# An antibody Fv against an ANTAR domain-containing protein

A tryptophan on one of the target's helices is the most distinctive residue of this site. Around it lie aliphatic side chains, histidines and many charged groups, mostly on helices and occasionally on loops. The target was an ANTAR domain-containing protein from Streptomyces, and the sequence used may represent just one domain.

Target sequence: MRYAPAHQVTPPHEEQRLLRTALSAGDAALLEEVVELRARNEQLGQALASRAEIDQARGMLMALAPCSSDRAWELLVDVSQHCNIKLRDVAAALVATTEDQMLPQPIGRELRQALRHFQATGRG

Starting Fv, heavy and light variable domains: VH: QVQLQQSGPELVRPGASVKMSCKASGYTDDEFFFHWVKQRPGQALEWIGMIDLEYGFTTLNQKFRGKATLNVDKSSNTAYMQLSSLTSEDSAVYYCARYENGIFYWGQGTTLTVSS VL: DIQMTQSPASLSASVGETVTITCRASENIGTRLTWYQQKQGKSPQLLVYNANKLAEGVPSRFSGSGSGTQFSLKINSLQPEDFGGYFCQHSNTLPLTFGGGTKLEVK

Structure prediction before any mutation:
Amino acid sequence: MRYAPAHQVTPPHEEQRLLRTALSAGDAALLEEVVELRARNEQLGQALASRAEIDQARGMLMALAPCSSDRAWELLVDVSQHCNIKLRDVAAALVATTEDQMLPQPIGRELRQALRHFQATGRG
Amino acid sequence: QVQLQQSGPELVRPGASVKMSCKASGYTDDEFFFHWVKQRPGQALEWIGMIDLEYGFTTLNQKFRGKATLNVDKSSNTAYMQLSSLTSEDSAVYYCARYENGIFYWGQGTTLTVSS
Amino acid sequence: DIQMTQSPASLSASVGETVTITCRASENIGTRLTWYQQKQGKSPQLLVYNANKLAEGVPSRFSGSGSGTQFSLKINSLQPEDFGGYFCQHSNTLPLTFGGGTKLEVK
């Protein structure tokens, strides 16, 4: 690692201080980048986990209705919007029913209504 | 309070493609949906589709499949819509909007003119 | 898809008159209906949501009513700023659809 100072060979005391300062500044910038990259990596990991749970809920709805993947997504969106509950929380509640948890009443009510609408219109 | 800023007007030739943008400024919830709506004079507004900012899941009105493609860039809080194989029927004002509890909150619109 | 039929398509009225615009949904949408005002060249502005709830800042001369398949927007004592476009939108299921609009013109 080097600056673009005009001169080198055996650095005097002042050049060694400047080099240490530059390396320290470069190290600080690199550390900031590492911290930012690790934070972004953690955010991406959390997003992937949430997406997987949403896809699991879609798969459950595809079997229950039955319906296509696109229609299962629309069903989740409809339920989320009717309940004013975040889509990932609707998905999590659905997935949790595989572990003997009860579906919360607002989500259960809206899901039953949306599924009845699917059947009444003949769409799958 | 989220505000939506859309890209400027576009004048393009038939057969071309165009890409317009919609930037959300202010706080965006971790579950934020961009919606797109087409408006032609003398016709009802048409919902084109939606895309979520976090995951990029897209839902298109079947009427616009093959015509519109939706994308997002989470790092810039920006949604994009590309319209392909343009004809004079695509000349319209295109709105992006956020949607909350059954209500659209509209951007300022992007005017697209398709002309020979 | 839910079809929204709005009437009338155009309406002429004088300042001070009371007018009513209607939307009919092709199936039961409960109260999931929203009304917008749109001035020429401007973005739509919210008037009424959930069929009968007046949006903040909207004058009380506007009111919405209805449920199921029949909905109305009433404007009492028209003011000069009320002339322009009006349309409804349902929020029951995807795809979202809109009424054909009503142009309210000064007589």

Numbering runs sequentially along each chain and follows no antibody scheme. All structures and effects described here came from computational prediction, and none was confirmed by experiment. Each mutant was built on the best design so far, called the reference, and compared with it.

In the starting model, heavy-chain F33 and F57 packed against that tryptophan, target W73, and heavy-chain T59 hydrogen-bonded to it. Acidic residues in CDR-H1 faced target K86 and R88, while the light chain reached target H82, E110 and H117.

## CDR-L3 and the tip of CDR-H2

Light-chain S91G left predicted binding essentially unchanged. The CDR-L3 serine only grazed target H82, and glycine did the same, suggesting that the hydroxyl contributed little. The serine was kept.

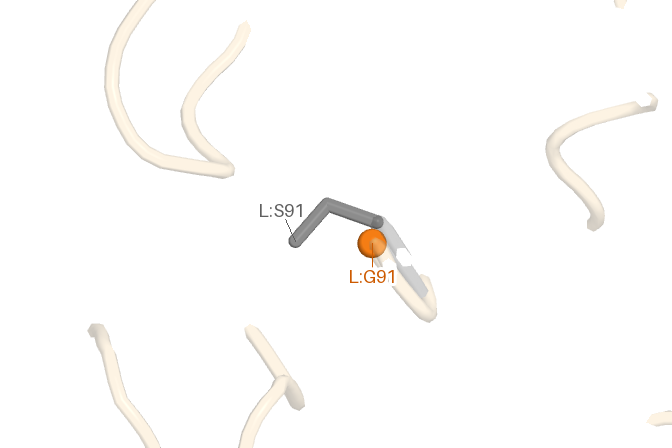
Light-chain S91G, with no target residue near enough to draw; close-ups show the old side chain in gray, the new one in orange and target residues in blue. Only one of the repeated predictions is pictured each time, with dashes for its possible hydrogen bonds; the text goes by what most predictions agree on, which may be fewer bonds.

Heavy-chain Y55W made predicted binding stronger. In CDR-H2, tyrosine had rested against target S50, R51 and I54. Tryptophan preserved that packing, extended it to target R88, and hydrogen-bonded to target S50 and the backbone of A47, while its own backbone bonded to target R51. An indole offers a broader face than a phenol along with an NH donor, which probably suited this partly polar helical surface. This mutant became the reference.

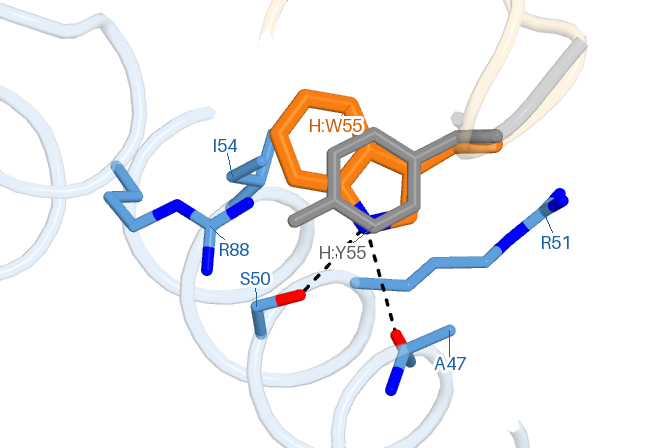
Heavy-chain Y55W with target A47, S50, R51, I54 and R88.

## CDR-H3 and the W73 patch

With heavy-chain Y99L, predicted binding stayed about level. The CDR-H3 tyrosine had packed against target Q81, which the shorter leucine hardly reached. That packing apparently mattered little, and the reference retained tyrosine.

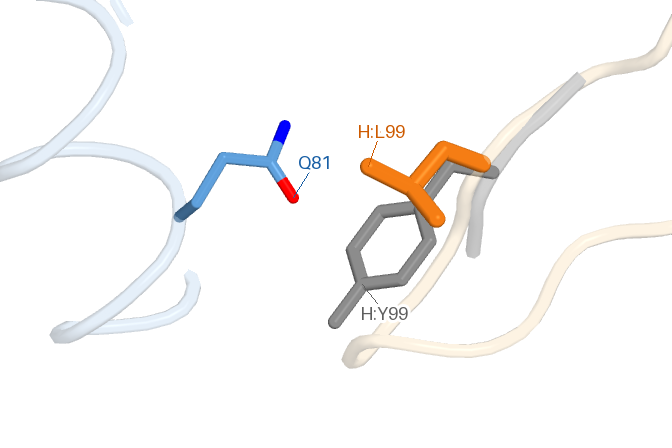
Heavy-chain Y99L beside target Q81.

Heavy-chain F33L gave far weaker predicted binding. Phenylalanine in CDR-H1 had lain against target W73, and with leucine the Fv could not be placed reliably, leaving no new contacts to inspect. Leucine is also hydrophobic, so the size or flat face of the ring may be what counted. The mutation was dropped.

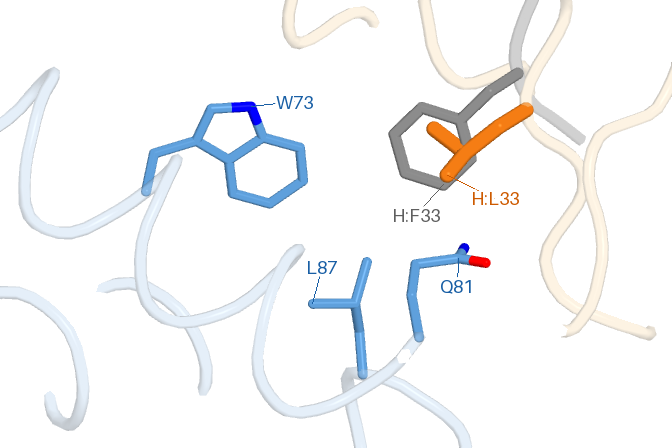
Heavy-chain F33L with target W73, Q81 and L87.

After heavy-chain N101D, predicted binding was much weaker. The CDR-H3 asparagine had hydrogen-bonded to target N84, whereas the mutant yielded no trustworthy complex. Aspartate has nearly the same shape but replaces a hydrogen-bond donor with a negative charge, and either change could have been costly. Asparagine stayed.

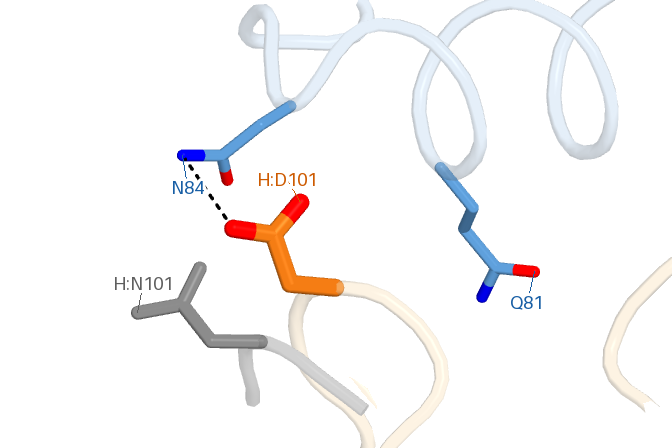
Heavy-chain N101D near target Q81 and N84.

## CDR-H1 and the flanking loops

Combining heavy-chain D29G, D30S and F57W weakened predicted binding sharply. Heavy-chain D29 had only brushed target K86, heavy-chain D30 had formed salt bridges with target K86 and R88, and heavy-chain F57 had packed on target R51, I54 and W73. No dependable binding mode emerged. Lost charge, a looser loop or an oversized ring could each have contributed, and all three mutations were discarded.

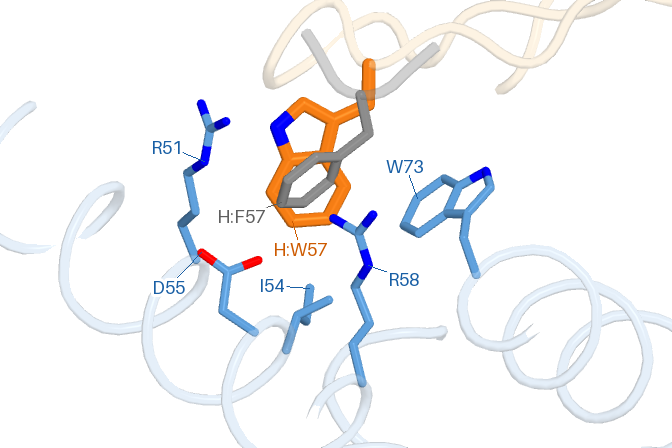
Heavy-chain F57W with target R51, I54, D55, R58 and W73.

Light-chain R32T led to far weaker predicted binding. The CDR-L1 arginine had packed against target H82, and the threonine mutant had no clear placement on the target. A short, β-branched side chain may have been unable to cover the histidine. The reference was unchanged.

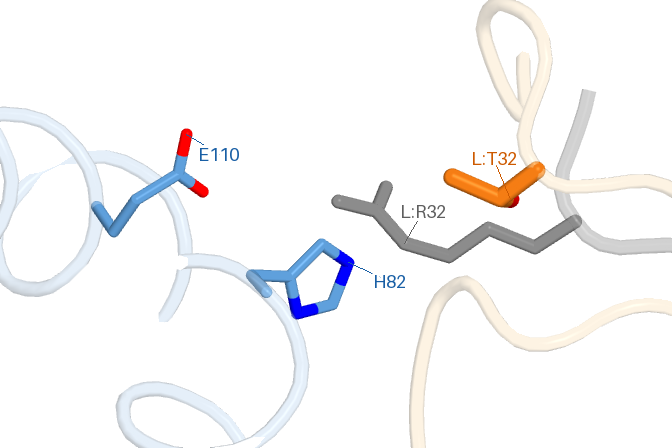
Light-chain R32T with target H82 and E110.

When heavy-chain F33I was joined by light-chain S91F and L94P, predicted binding became much weaker. The original residues had, respectively, packed on target W73, skimmed target H82 and packed on target E74. The resulting complex was too uncertain to interpret. Losing the heavy-chain ring fits the F33L result, but added bulk or a proline in CDR-L3 could also have been responsible. None was retained.

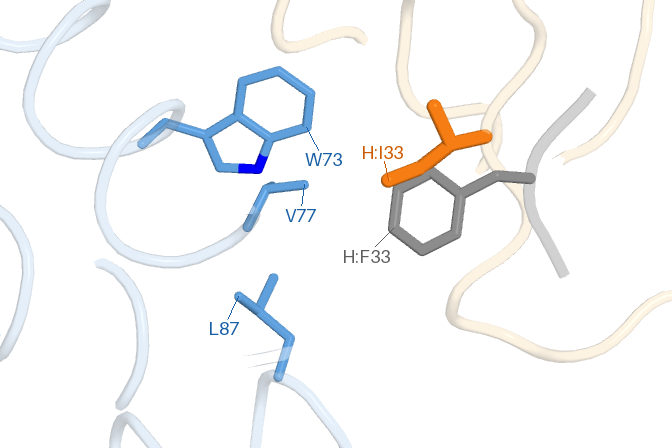
Heavy-chain F33I with target W73, V77 and L87.

For heavy-chain D30N, predicted binding was stronger. The aspartate's salt bridges to target K86 and R88 gave way to a hydrogen bond from asparagine to K86, and neighboring heavy-chain E31 gained packing against target R88. One possible reading is that this very acidic loop had charge to spare, and a neutral amide let it settle better against the basic patch. The mutant took over as the reference.

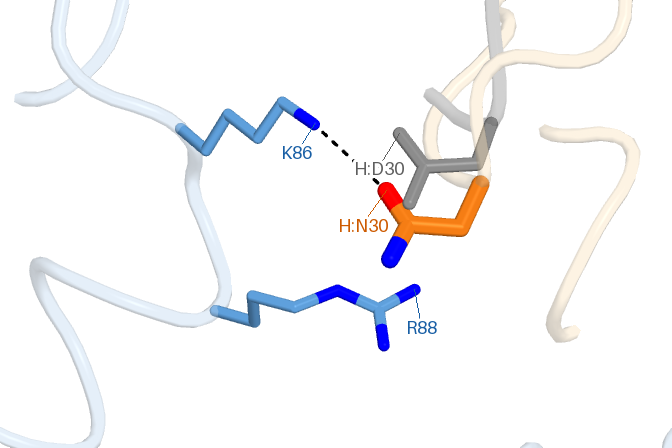
Heavy-chain D30N with target K86 and R88.

## CDR-H2 and CDR-H3

Heavy-chain F57I made no appreciable difference to predicted binding. Isoleucine still packed on target R51 and W73 but lost the phenylalanine's contact with target I54. A salt bridge also appeared between light-chain D1 and target R123. An aliphatic side chain seemed adequate here, though phenylalanine remained in the reference.

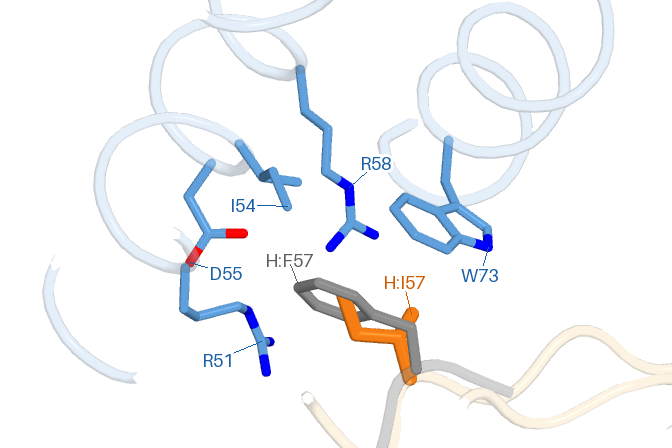
Heavy-chain F57I with target R51, I54, D55, R58 and W73.

Together, heavy-chain E54I, F57D and G102S produced far weaker predicted binding. Heavy-chain E54 had packed on target A47 and paired with target R88, heavy-chain F57 had covered target R51, I54 and W73, and heavy-chain G102 had lightly touched target Q81. The mutant found no convincing position. A carboxylate in place of hydrophobic packing is a plausible cause, but it was not tested separately. The set was rejected.

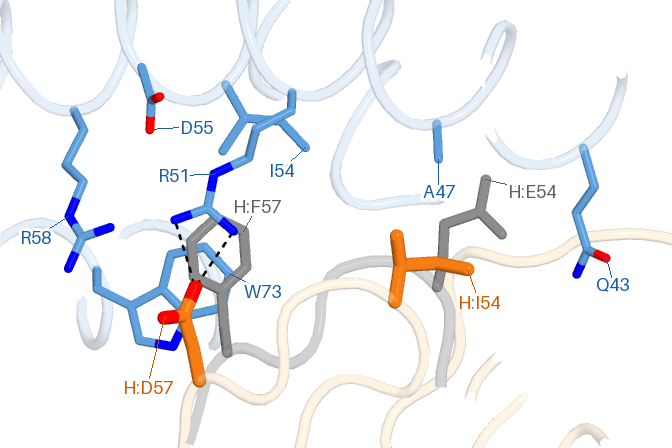
Heavy-chain F57D and E54I with target Q43, A47, R51, I54, D55, R58 and W73.

On its own, heavy-chain G102S made predicted binding weaker. A glancing contact with target Q81 became an equally faint one with target N84. Elsewhere, heavy-chain E31 lost its packing on target R88, and the backbones of heavy-chain W55 and N101 lost hydrogen bonds to target R51 and Q81, respectively. Glycine may permit a CDR-H3 conformation that seats the whole heavy chain, and it was kept. This loss was smaller than the triple mutant's, so the CDR-H2 mutations probably added to that one.

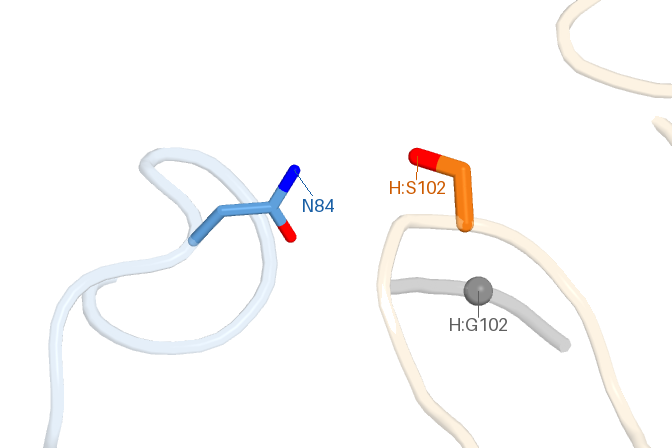
Heavy-chain G102S beside target N84.

## CDR-L1 and neighboring contacts

With light-chain G30R, R32Y and N92L, predicted binding grew stronger. Where glycine had made no stable contact, light-chain R30 formed a salt bridge with target E110 and a hydrogen bond to target Q113. Light-chain Y32 still packed on target H82 and replaced the old arginine's salt bridge to E110 with a hydrogen bond. Light-chain L92 preserved a backbone bond to target H82 and added packing on target H117, while the light-chain S91 backbone also bonded to H82.

In effect, the positive charge moved along CDR-L1 and more nonpolar surface met the histidines. No single mutation could be credited, and all three entered the reference.

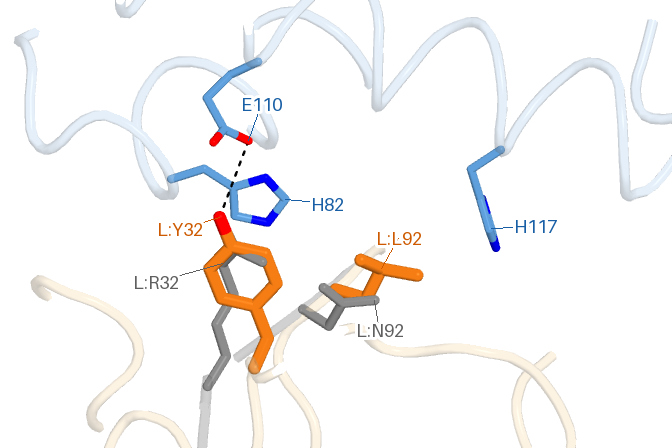
Light-chain R32Y and N92L with target H82, E110 and H117.

Heavy-chain F57M left predicted binding much as it was. Like isoleucine, methionine packed on target R51 and W73 without the contact to I54, again suggesting that hydrophobic bulk mattered more than aromaticity. It was not adopted.

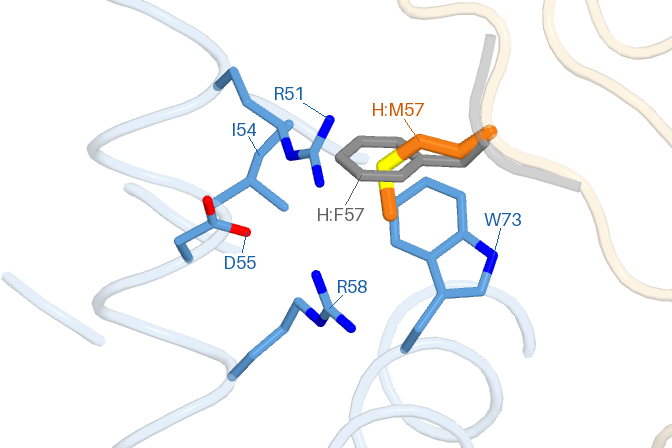
Heavy-chain F57M with target R51, I54, D55, R58 and W73.

Predicted binding also held steady with light-chain I29V. Neither side chain touched the target consistently. Hydrogen bonds from heavy-chain N101 to target N84 and from light-chain R30 to target Q113 disappeared, and the contacts did not explain why this cost so little. Isoleucine was retained.

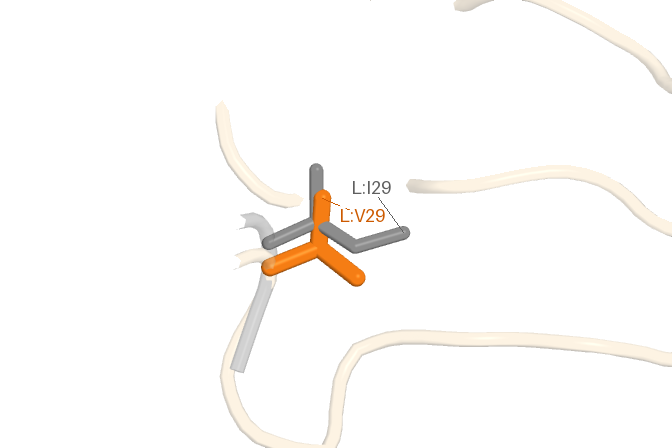
Light-chain I29V, with no target residue close enough to be drawn.

Light-chain Y32L had little effect on predicted binding. Leucine packed on target H82 but could not hydrogen-bond to E110, and heavy-chain M50 gained packing on target W73. Arginine, tyrosine and leucine all covered the histidine, so reach may be what threonine lacked, although threonine was tested before light-chain R30 was present. The reference kept tyrosine.

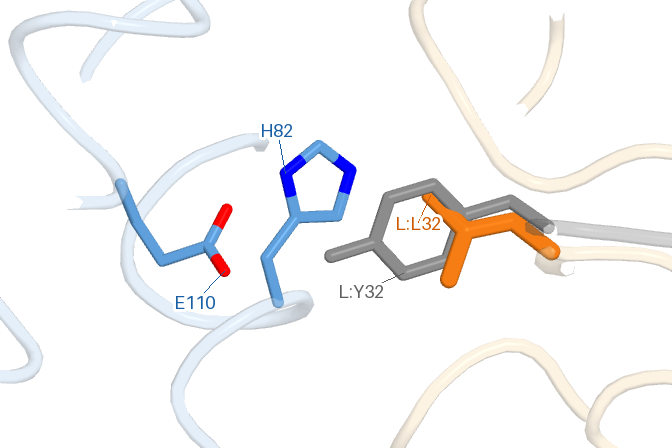
Light-chain Y32L with target H82 and E110.

## The interface as a whole

The best design carried heavy-chain D30N and Y55W with light-chain G30R, R32Y and N92L. Its predicted binding was far stronger than that of the starting Fv, and its interface was modelled with moderate confidence.

Final Fv: VH: QVQLQQSGPELVRPGASVKMSCKASGYTDNEFFFHWVKQRPGQALEWIGMIDLEWGFTTLNQKFRGKATLNVDKSSNTAYMQLSSLTSEDSAVYYCARYENGIFYWGQGTTLTVSS VL: DIQMTQSPASLSASVGETVTITCRASENIRTYLTWYQQKQGKSPQLLVYNANKLAEGVPSRFSGSGSGTQFSLKINSLQPEDFGGYFCQHSLTLPLTFGGGTKLEVK

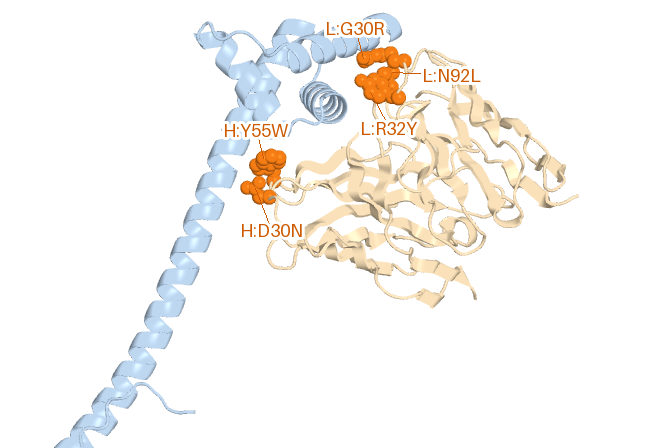
The final complex, with the target in pale blue, the binder in pale orange and side chains that differ from the start as orange spheres.

On the heavy chain, the predictions favored phenylalanine at position 33 against target W73, tryptophan at 55 along the target helix from A47 to I54, and a sizeable hydrophobic residue at 57. Facing target K86 and R88, they preferred a neutral amide at heavy-chain 30 beside the acidic E31. Near target Q81 and N84, they favored heavy-chain N101 and G102.

On the light chain, they favored arginine at 30 for target E110, a side chain at 32 large enough to cover target H82, and leucine at 92 against target H117, a combination whose gain was shown only as a group. They argued against an aliphatic replacement for heavy-chain F33, aspartate at heavy-chain 101, serine at heavy-chain 102 and threonine at light-chain 32.